# Side-chain replacements in a nanobody modelled against a RimJ/RimL acetyltransferase

The target was a RimJ/RimL family protein N-acetyltransferase from Chitinibacteraceae.

Target sequence: MIPSLATPRLTLNAFTPADGPRVEHLAGAFEIADTTLSIPHPYPAGAAVEWIAGHADAWAGQRQLCLAIRLRDSGELIGACGYPQLQMGHQAEIGFWIGAPYWGQGYATEAAQALVDHAFATLDLRRVHAWHLARNPASGRVQQKIGLQPEGMRRQHVVKWEKAENVVMYGLLREEWLALRASR

Starting nanobody, numbered sequentially along the chain: QVQLQESGGGLVQAGGSLRLSCAASRSLSNIRFNNWYRQPPGMQRELVATINFNGRIEYADSVKGRFTISRDRARNTVYLQMNSLKPEDTGVYYCNALVLNKEKGTYDDYWGQGTQVTVSS

Backbone model:
């Protein structure tokens, strides 16, 4: 079963088909697609429900984890997070997006921290990693706040809208994460 | 309120041995990690040894080969056998348990109060 995680302000849990229109609305904003690789723009009608329908199998197959980010008090969906790539016994990529109206409130950091904790404490992974487009430094600040360390820049590493983009890479090892918890 | 209680600290000569114990005040379910940390004088707390729910064990490089972590699940007690002690091993030793709260979906840390280990030259 897809896990449910909690933070002081957030519940991170499975999407339902009823979330489809909300995902399309929030992820359909240009600002979301512009700073991610896999979110389409324009967002096709019905695509969110199809995407949600695949989540249980992706988790059961140990390939991906996809969680809705919800405000704890209202249940309102404000974004998504998870492991876009999961290698059980080894590592997870972490990824997230927050709907534009909810930016600047630390929600991305809070959700990402919960994913890192789950990766190490429940999945017993050896490392987590993340990346962002070089032109999106806000994501880098989130990754540093949760303790990921820079691992360099890969030049022209991805192609987005027919333009080669540099990416900045981050990682965190299990023993580094354990050490960070001692100082929290 | 669960408390972890360390015991077995004290003063020892360099080259000596100590065995620390960490007992829980009551049973804890869903423990993900049992950890030993230490805080040397004037320094930050640092990880010494860890054993997780799968039985995987890791040591800080500075203690590898000299220290051994073990666990008695039936007694909810974790041990740290410390051999070939050096003055650099002096510090307050803390045990820690990281526990999954399945109902809330959170991870809780439980800490002991610490036990002093002093290694004289």
């Amino acid at each position: 079963m897809i896990p449910s995680l909690a933070t002081p302000r957030l519940t991170l849990n499975a999407f339902t088909p009823a979330d489809g229109p909300r995902v399309e609305h929030l992820a359909g904003a240009f600002e979301i697609a512009d700073t991610t690789l896999s979110i389409p723009h324009p967002y096709p009608a019905g695509a969110a429900v199809e995407w949600i329908a695949g989540h249980a199998d992706a988790w059961a197959g140990q390939r991906q984890l996809c969680l809705a980010i919800r405000l704890r008090d209202s249940g309102e969906l404000i974004g998504a997070c998870g492991y876009p790539q999961l290698q059980m016994g080894h590592q997870a990529e972490i990824g997230f997006w927050i709907g534009a109206p909810y930016w600047g409130q630390g929600y991305a950091t809070e959700a990402a921290q919960a994913l890192v904790d789950h990766a190490f404490a429940t999945l017993d992974l050896r490392r987590v990693h993340a990346w962002h487009l070089a032109r999106n430094p806000a994501s880098g600040r989130v990754q540093q706040k949760i303790g990921l360390q820079p691992e360099g820049m890969r030049r022209q590493h991805v192609v987005k809208w027919e333009k080669a983009e540099n990416v900045v890479m981050y990682g965190l090892l299990r023993e580094e994460w354990l050490a960070l918890r001692a100082s929290r | 309120q669960v408390q972890l209680q360390e015991s077995g600290g004290g003063l020892v000569q360099a080259g000596g041995s100590l065995r620390l114990s960490c007992a829980a005040s009551r049973s804890l379910s869903n423990i993900r990690f049992n950890n030993w940390y230490r805080q040397p004088p004037g320094m930050q707390r640092e990880l010494v040894a860890t054993i997780n729910f799968n039985g995987r064990i890791e040591y800080a490089d500075s203690v590898k080969g000299r220290f051994t972590i073990s666990r008695d699940r039936a007694r909810n007690t974790v041990y740290l056998q410390m051999n070939s002690l050096k003055p650099e091993d002096t510090g307050v030793y803390y045990c820690n348990a990281l526990v999954l709260n399945k109902e809330k979906g959170t991870y809780d840390d439980y800490w002991g109060q610490g036990t002093q280990v002093t290694v004289s030259s």

Every structure here was computed, and every binding outcome was inferred from those models rather than measured.

Variant 1. The replacement p.Tyr107Trp, in CDR3 of the starting template, was predicted to destabilize the complex severely. The tyrosine had rested against Asp117, His118 and Ala121 of a target helix and formed a hydrogen bond with target Thr122. With tryptophan, no reliable binding arrangement emerged. The larger indole probably could not reproduce both the fit of the phenol ring and the placement of its hydroxyl group.

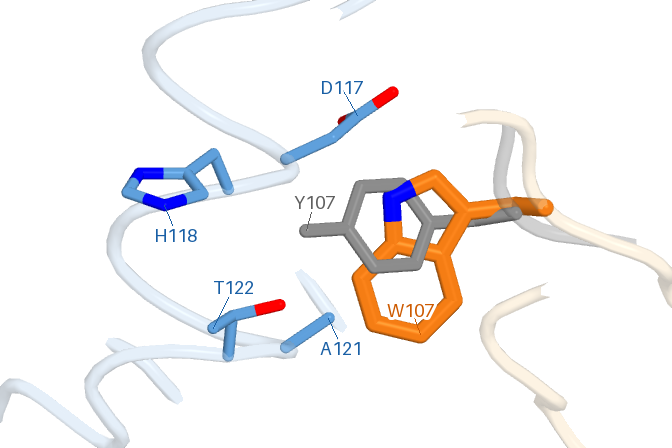
The p.Tyr107Trp replacement beside target Asp117, His118, Ala121 and Thr122, with the old side chain gray, the new one orange and target residues blue. These views use one predicted model apiece and draw its polar contacts as dashes; only those that persist from model to model count as bonds in the text.

Variant 2. With p.Phe33Asp, in CDR1, the nanobody scored far below the template. The phenyl ring had lain against target Phe120, Ala121, Trp177 and Leu178, a nonpolar patch spanning two helices. The variant could not be placed on the target with confidence. Aspartate offers little hydrophobic surface, and stripping water from its charge at such a site was presumably costly.

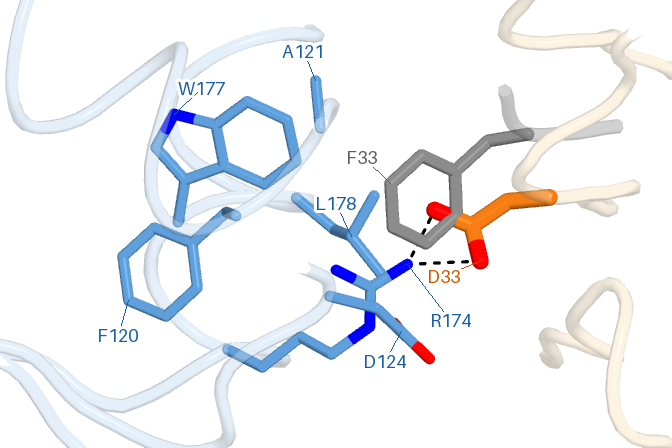
The p.Phe33Asp replacement near target Phe120, Ala121, Trp177 and Leu178.

Variant 3. The CDR2 replacement p.Thr50Ala gave a large predicted gain. Alanine touched target Leu178, as threonine had, and binder Glu58 now reached that leucine too. Binder Arg32 lost its hydrogen bond to the backbone of target Thr122, and binder Trp111 its contact with target Ala182. A plausible reading is that a small, purely nonpolar side chain let Leu178 settle more comfortably against the nanobody. This variant became the template.

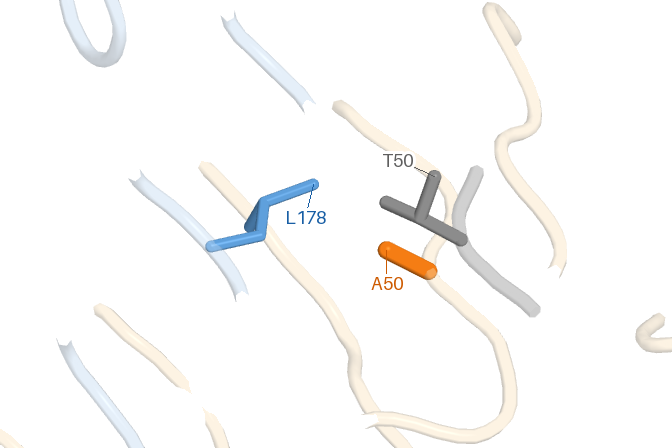
The p.Thr50Ala replacement next to target Leu178.

Variant 4. Introducing p.Leu100Ile into CDR3 made the modelled interaction weaker. Both isomers only grazed target Thr122. Elsewhere, binder Trp111 regained its contact with target Ala182, while binder Asn54 lost a hydrogen bond to target Asp124. The local contacts did not explain the loss, although branching closer to the backbone may have altered the shape of the loop. Leucine was retained.

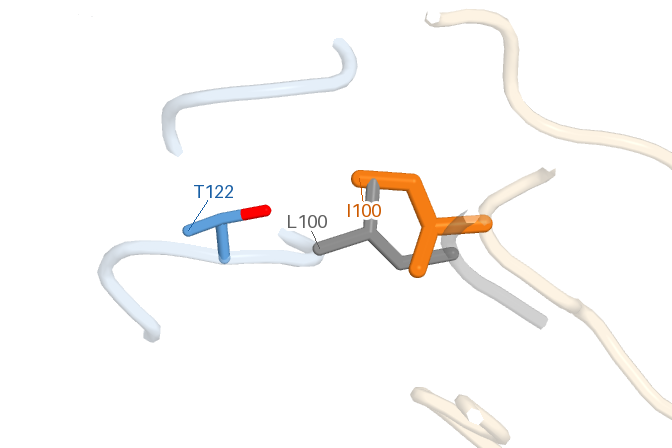
The p.Leu100Ile replacement near target Thr122.

Variant 5. The CDR3 pair p.Asn96Asp + p.Leu98Asn was expected to yield a much weaker binder. Asn96 had made no consistent contact with the target, whereas Leu98 had leaned on target Trp177 and Arg181. The variant had no dependable docked position. Exchanging that leucine for a polar amide probably sacrificed hydrophobic contact, but its effect could not be separated from that of the new charge at position 96.

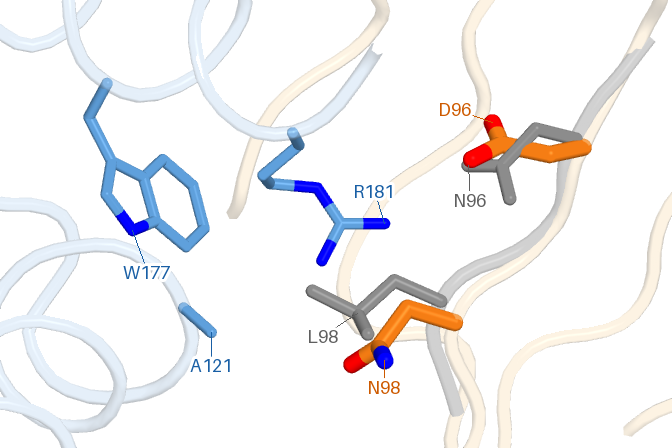
The p.Asn96Asp + p.Leu98Asn replacements with target Ala121, Trp177 and Arg181.

Variant 6. On its own, p.Asn96Arg produced a large predicted loss. The model no longer settled on a convincing complex, and because the asparagine had no lasting target partner, no broken contact accounted for this. The site may have little tolerance for added bulk or charge, and an arginine there would also lie in the neighbourhood of target Arg181 and Arg184.

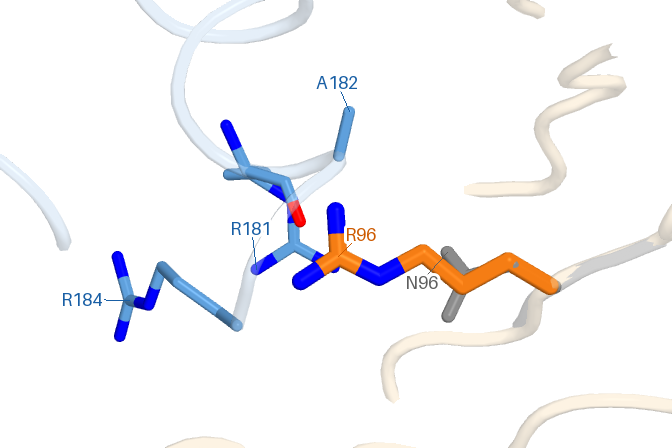
The p.Asn96Arg replacement with target Arg181, Ala182 and Arg184.

Variant 7. Combining p.Asn52Asp + p.Tyr107Thr, in CDR2 and CDR3, was predicted to destabilize the complex greatly. Asn52 had been hydrogen-bonded to target Asp124, and an aspartate would set one carboxylate against another. Threonine kept a hydroxyl at position 107 but lacked the ring and reach with which tyrosine had met target Asp117, His118, Ala121 and Thr122. Either change could explain why no trustworthy pose was found.

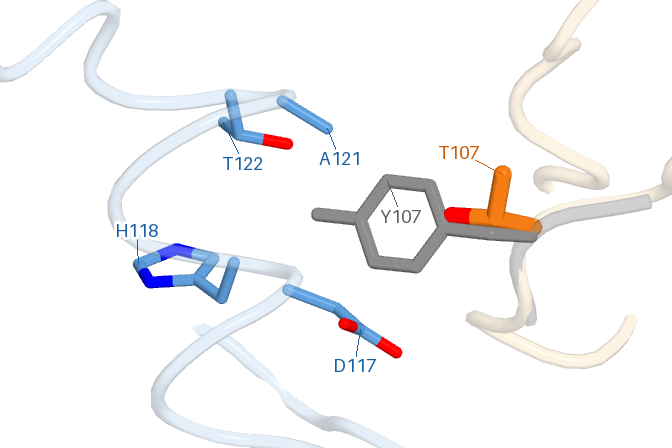
The p.Tyr107Thr replacement beside target Asp117, His118, Ala121 and Thr122.

Variant 8. The combination p.Arg56Leu + p.Tyr107His scored far below the template. Arg56, in CDR2, had formed a salt bridge with target Asp124 and lain along target Arg174, despite the nearby positive charges of that residue and target Arg126. Leucine would remove the repulsion but also the bridge, while histidine would shorten the aromatic side chain that had reached target Thr122. The binding geometry became uncertain, and neither replacement could be singled out.

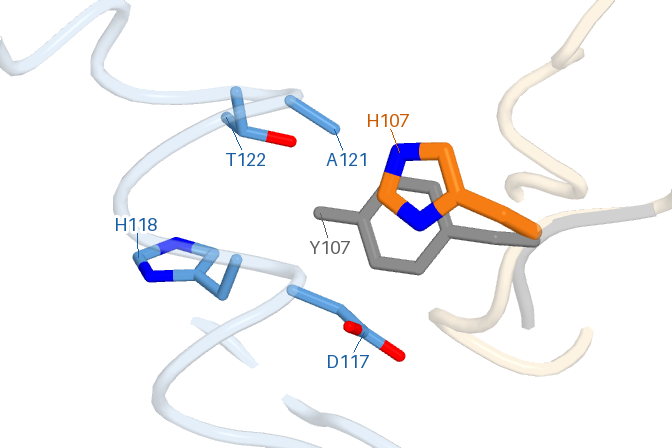
The p.Tyr107His replacement beside target Asp117, His118, Ala121 and Thr122.

Variant 9. With p.Gly105Val, in CDR3, predicted binding was essentially unchanged. Valine preserved the main-chain hydrogen bond that glycine had made with Ala6 in a target strand, and added contacts with target Ser4, Leu5 and Ala6. Binder Leu47 meanwhile lost touch with target Ala179. There was evidently room for a side chain here, but the extra contact brought no net benefit, and the template kept its glycine.

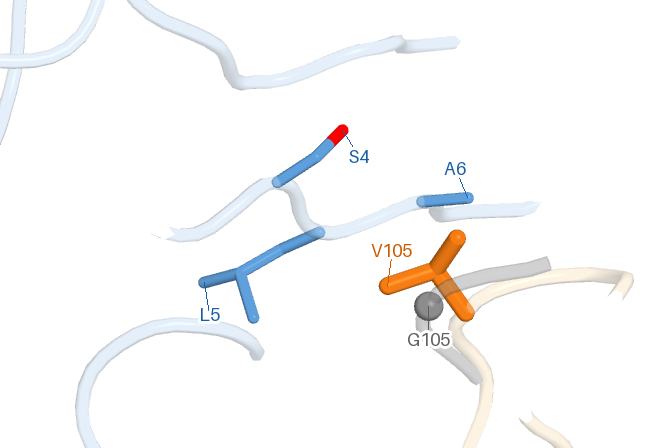
The p.Gly105Val replacement alongside target Ser4, Leu5 and Ala6.

Variant 10. The modelled interaction became much weaker with p.Phe33Val + p.Arg56Thr. In the template, Phe33 covered target Trp177 and Leu178, and Arg56 paired with target Asp124. The variant gave no credible docking arrangement. Valine is hydrophobic but probably too short to substitute for the ring, and threonine cannot form a salt bridge, so both replacements were plausible contributors.

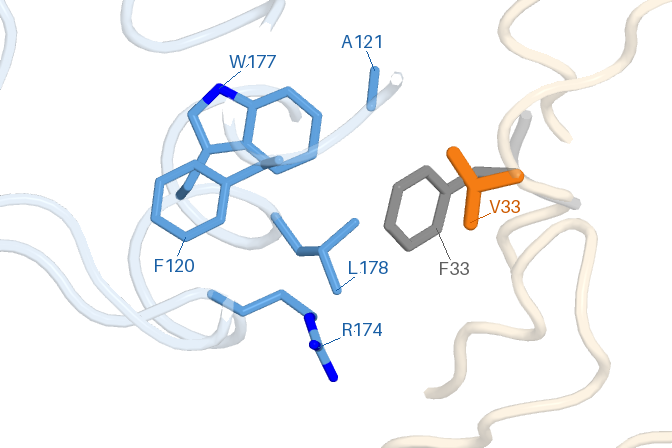
The p.Phe33Val replacement near target Phe120, Ala121, Trp177 and Leu178.

Variant 11. The replacement p.Leu98Ile brought a large predicted loss. Isoleucine still met target Trp177 and Arg181, but the nanobody shifted on the target. Binder Ala50 and Glu58 both parted from target Leu178, and binder Leu47 from target Ala179. Since the two isomers are similarly hydrophobic, shape was the likely cause: a branch at the beta carbon may have prevented the rest of the binding face from seating properly.

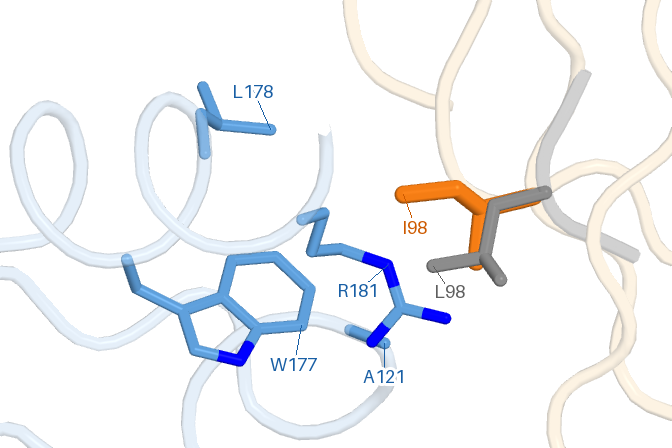
The p.Leu98Ile replacement with target Ala121, Trp177, Leu178 and Arg181.

Variant 12. A nanobody carrying p.Phe53Asn, in CDR2, scored about level with the template. The phenylalanine had touched target Thr122 and Asp124, while asparagine held no persistent contact. An aromatic ring against these polar residues apparently contributed little, showing that a visible contact need not be an important one. The template was left as it was.

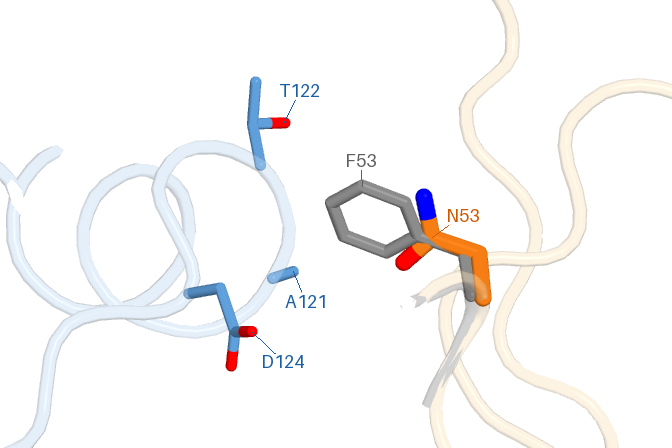
The p.Phe53Asn replacement near target Ala121, Thr122 and Asp124.

Variant 13. Together, p.Gly105Asn + p.Thr106Ile were predicted to stabilize the complex. Asn105 kept the main-chain hydrogen bond to target Ala6 and added contacts with target Ser4 and Leu5. Ile106 rested on Ala6 as threonine had, but presented a larger nonpolar surface to it. Valine at position 105 had made similar contacts without benefit, which hinted at a role for the isoleucine, although neither new residue was tested alone. Both entered the template.

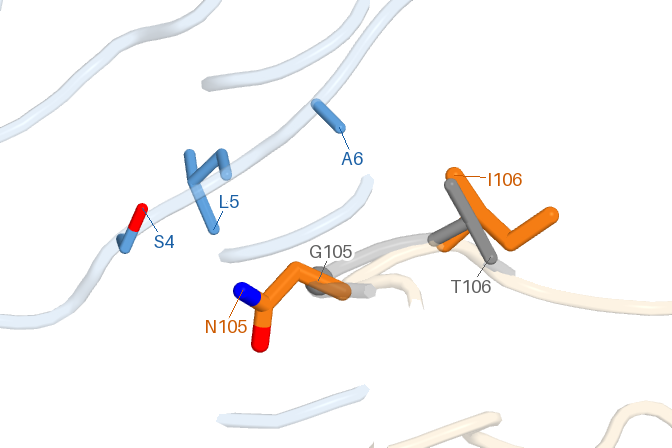
The p.Gly105Asn + p.Thr106Ile replacements alongside target Ser4, Leu5 and Ala6.

Variant 14. The adjacent CDR2 replacements p.Phe53Ser + p.Asn54Arg were expected to make a far weaker binder. Serine gave up the ring's contact with target Asp124. Arg54 exchanged the asparagine's hydrogen bond to Asp124 for a salt bridge and also bonded to the backbone of target Thr122, but binder Arg32 lost its hydrogen bond to the backbone of target Ala121. Because removing the ring had been tolerated in variant 12, crowding by the arginine was the likelier, though unproven, explanation.

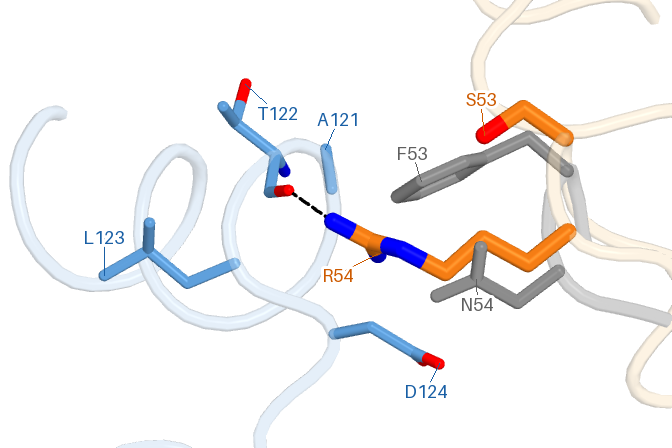
The p.Phe53Ser + p.Asn54Arg replacements near target Ala121, Thr122, Leu123 and Asp124.

Variant 15. With p.Phe33Tyr, the modelled interaction grew stronger. Tyrosine maintained the ring's contacts with target Trp177 and Leu178, and its hydroxyl showed no hydrogen bond to the target. The additions lay elsewhere: binder Glu58 packed against target Arg174, and binder Trp111 touched target Ala182 and bonded to the backbone of target Arg184. The slightly longer aromatic residue may have adjusted how the whole face was seated. Tyr33 was carried forward.

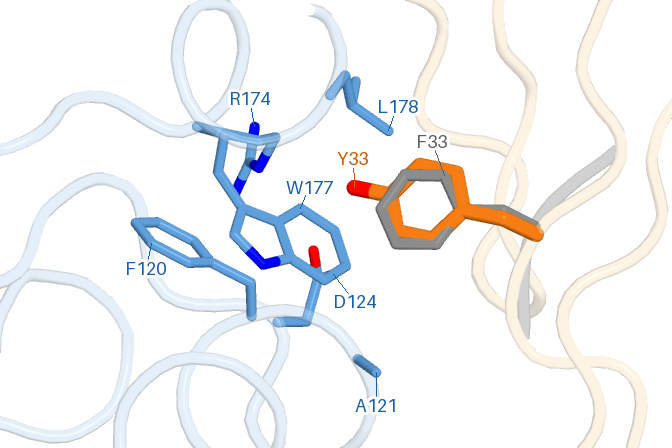
The p.Phe33Tyr replacement near target Phe120, Asp124, Trp177 and Leu178.

Variant 16. The replacement p.Leu98Gly scored far below the template. It deleted the side chain that had met target Trp177 and Arg181, and no well-defined complex was predicted. Glycine would be expected to leave a gap and loosen the base of CDR3. Taken with the isoleucine result, this suggested that the site needed both the volume and the particular shape of leucine.

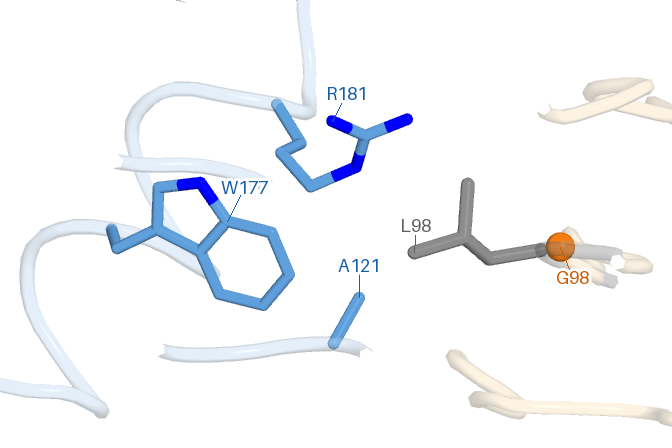
The p.Leu98Gly replacement with target Ala121, Trp177 and Arg181.

Variant 17. For p.Ala50Ile + p.Asn52Arg, the predicted loss was large. Ile50 still touched target Leu178. Arg52 formed a salt bridge with target Asp124 in place of a hydrogen bond, but also pressed against the like charge of target Arg174. Binder Tyr33 gained packing and a backbone hydrogen bond with target Phe120, plus a hydrogen bond to Asp124. However, binder Asn54 and Arg56 both lost their bonds to Asp124, and binder Tyr37 left target Arg181. The arginine may have displaced the existing polar network, and the isoleucine may have crowded Leu178; their shares were not resolved.

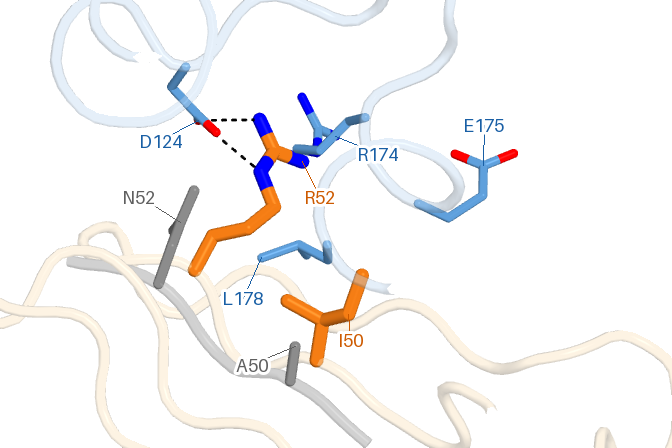
The p.Ala50Ile + p.Asn52Arg replacements with target Asp124, Arg174, Glu175 and Leu178.

The best design overall was variant 15, which carried p.Phe33Tyr + p.Thr50Ala + p.Gly105Asn + p.Thr106Ile. It scored far above the starting nanobody, and its interface was predicted with confidence.

Final sequence: QVQLQESGGGLVQAGGSLRLSCAASRSLSNIRYNNWYRQPPGMQRELVAAINFNGRIEYADSVKGRFTISRDRARNTVYLQMNSLKPEDTGVYYCNALVLNKEKNIYDDYWGQGTQVTVSS

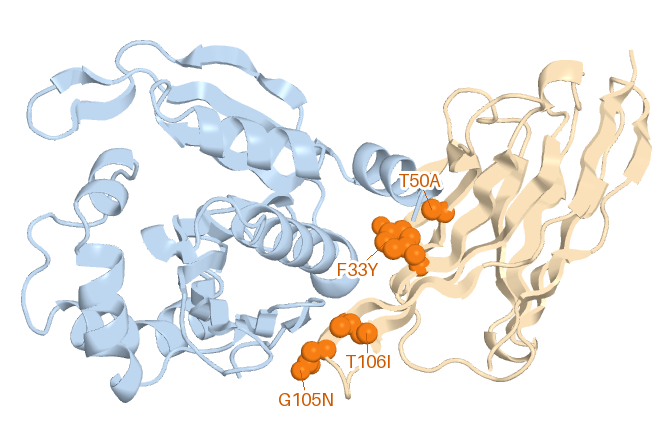
The whole final complex, with the target pale blue, the binder pale orange and the side chains that differ from the start shown as orange spheres.

The predictions favored a close, largely nonpolar fit along the target helix bearing Trp177, Leu178, Arg181 and Ala182. On the binder, this meant an aromatic ring at position 33, preferably tyrosine, a small alanine at 50 and leucine at 98. Binder framework residues Tyr37, Arg45, Leu47 and Trp111 also lined this helix, and binder Asp109 paired with target Arg181, although none of these was varied. Against the target helix spanning Asp117 to Thr122, the models favored binder Tyr107 with its ring and hydroxyl intact.

Target Asp124 was best served by the existing binder trio of Asn52, Asn54 and Arg56, with binder Glu58 countering target Arg174; these three positions were changed only in pairs with other sites, so their individual weights remained uncertain. At the target strand around Ala6, the favored arrangement was a main-chain hydrogen bond from binder position 105, with Asn105 and Ile106 adopted together. Binder positions 53 and 105 appeared the most tolerant.

The predictions argued against losing the ring at binder position 33, resizing Tyr107, placing a charge at 96, or exchanging leucine for isoleucine at 98 or 100. They also disfavored the variants that crowded more arginines around target Asp124, where each new salt bridge came with the loss of established bonds.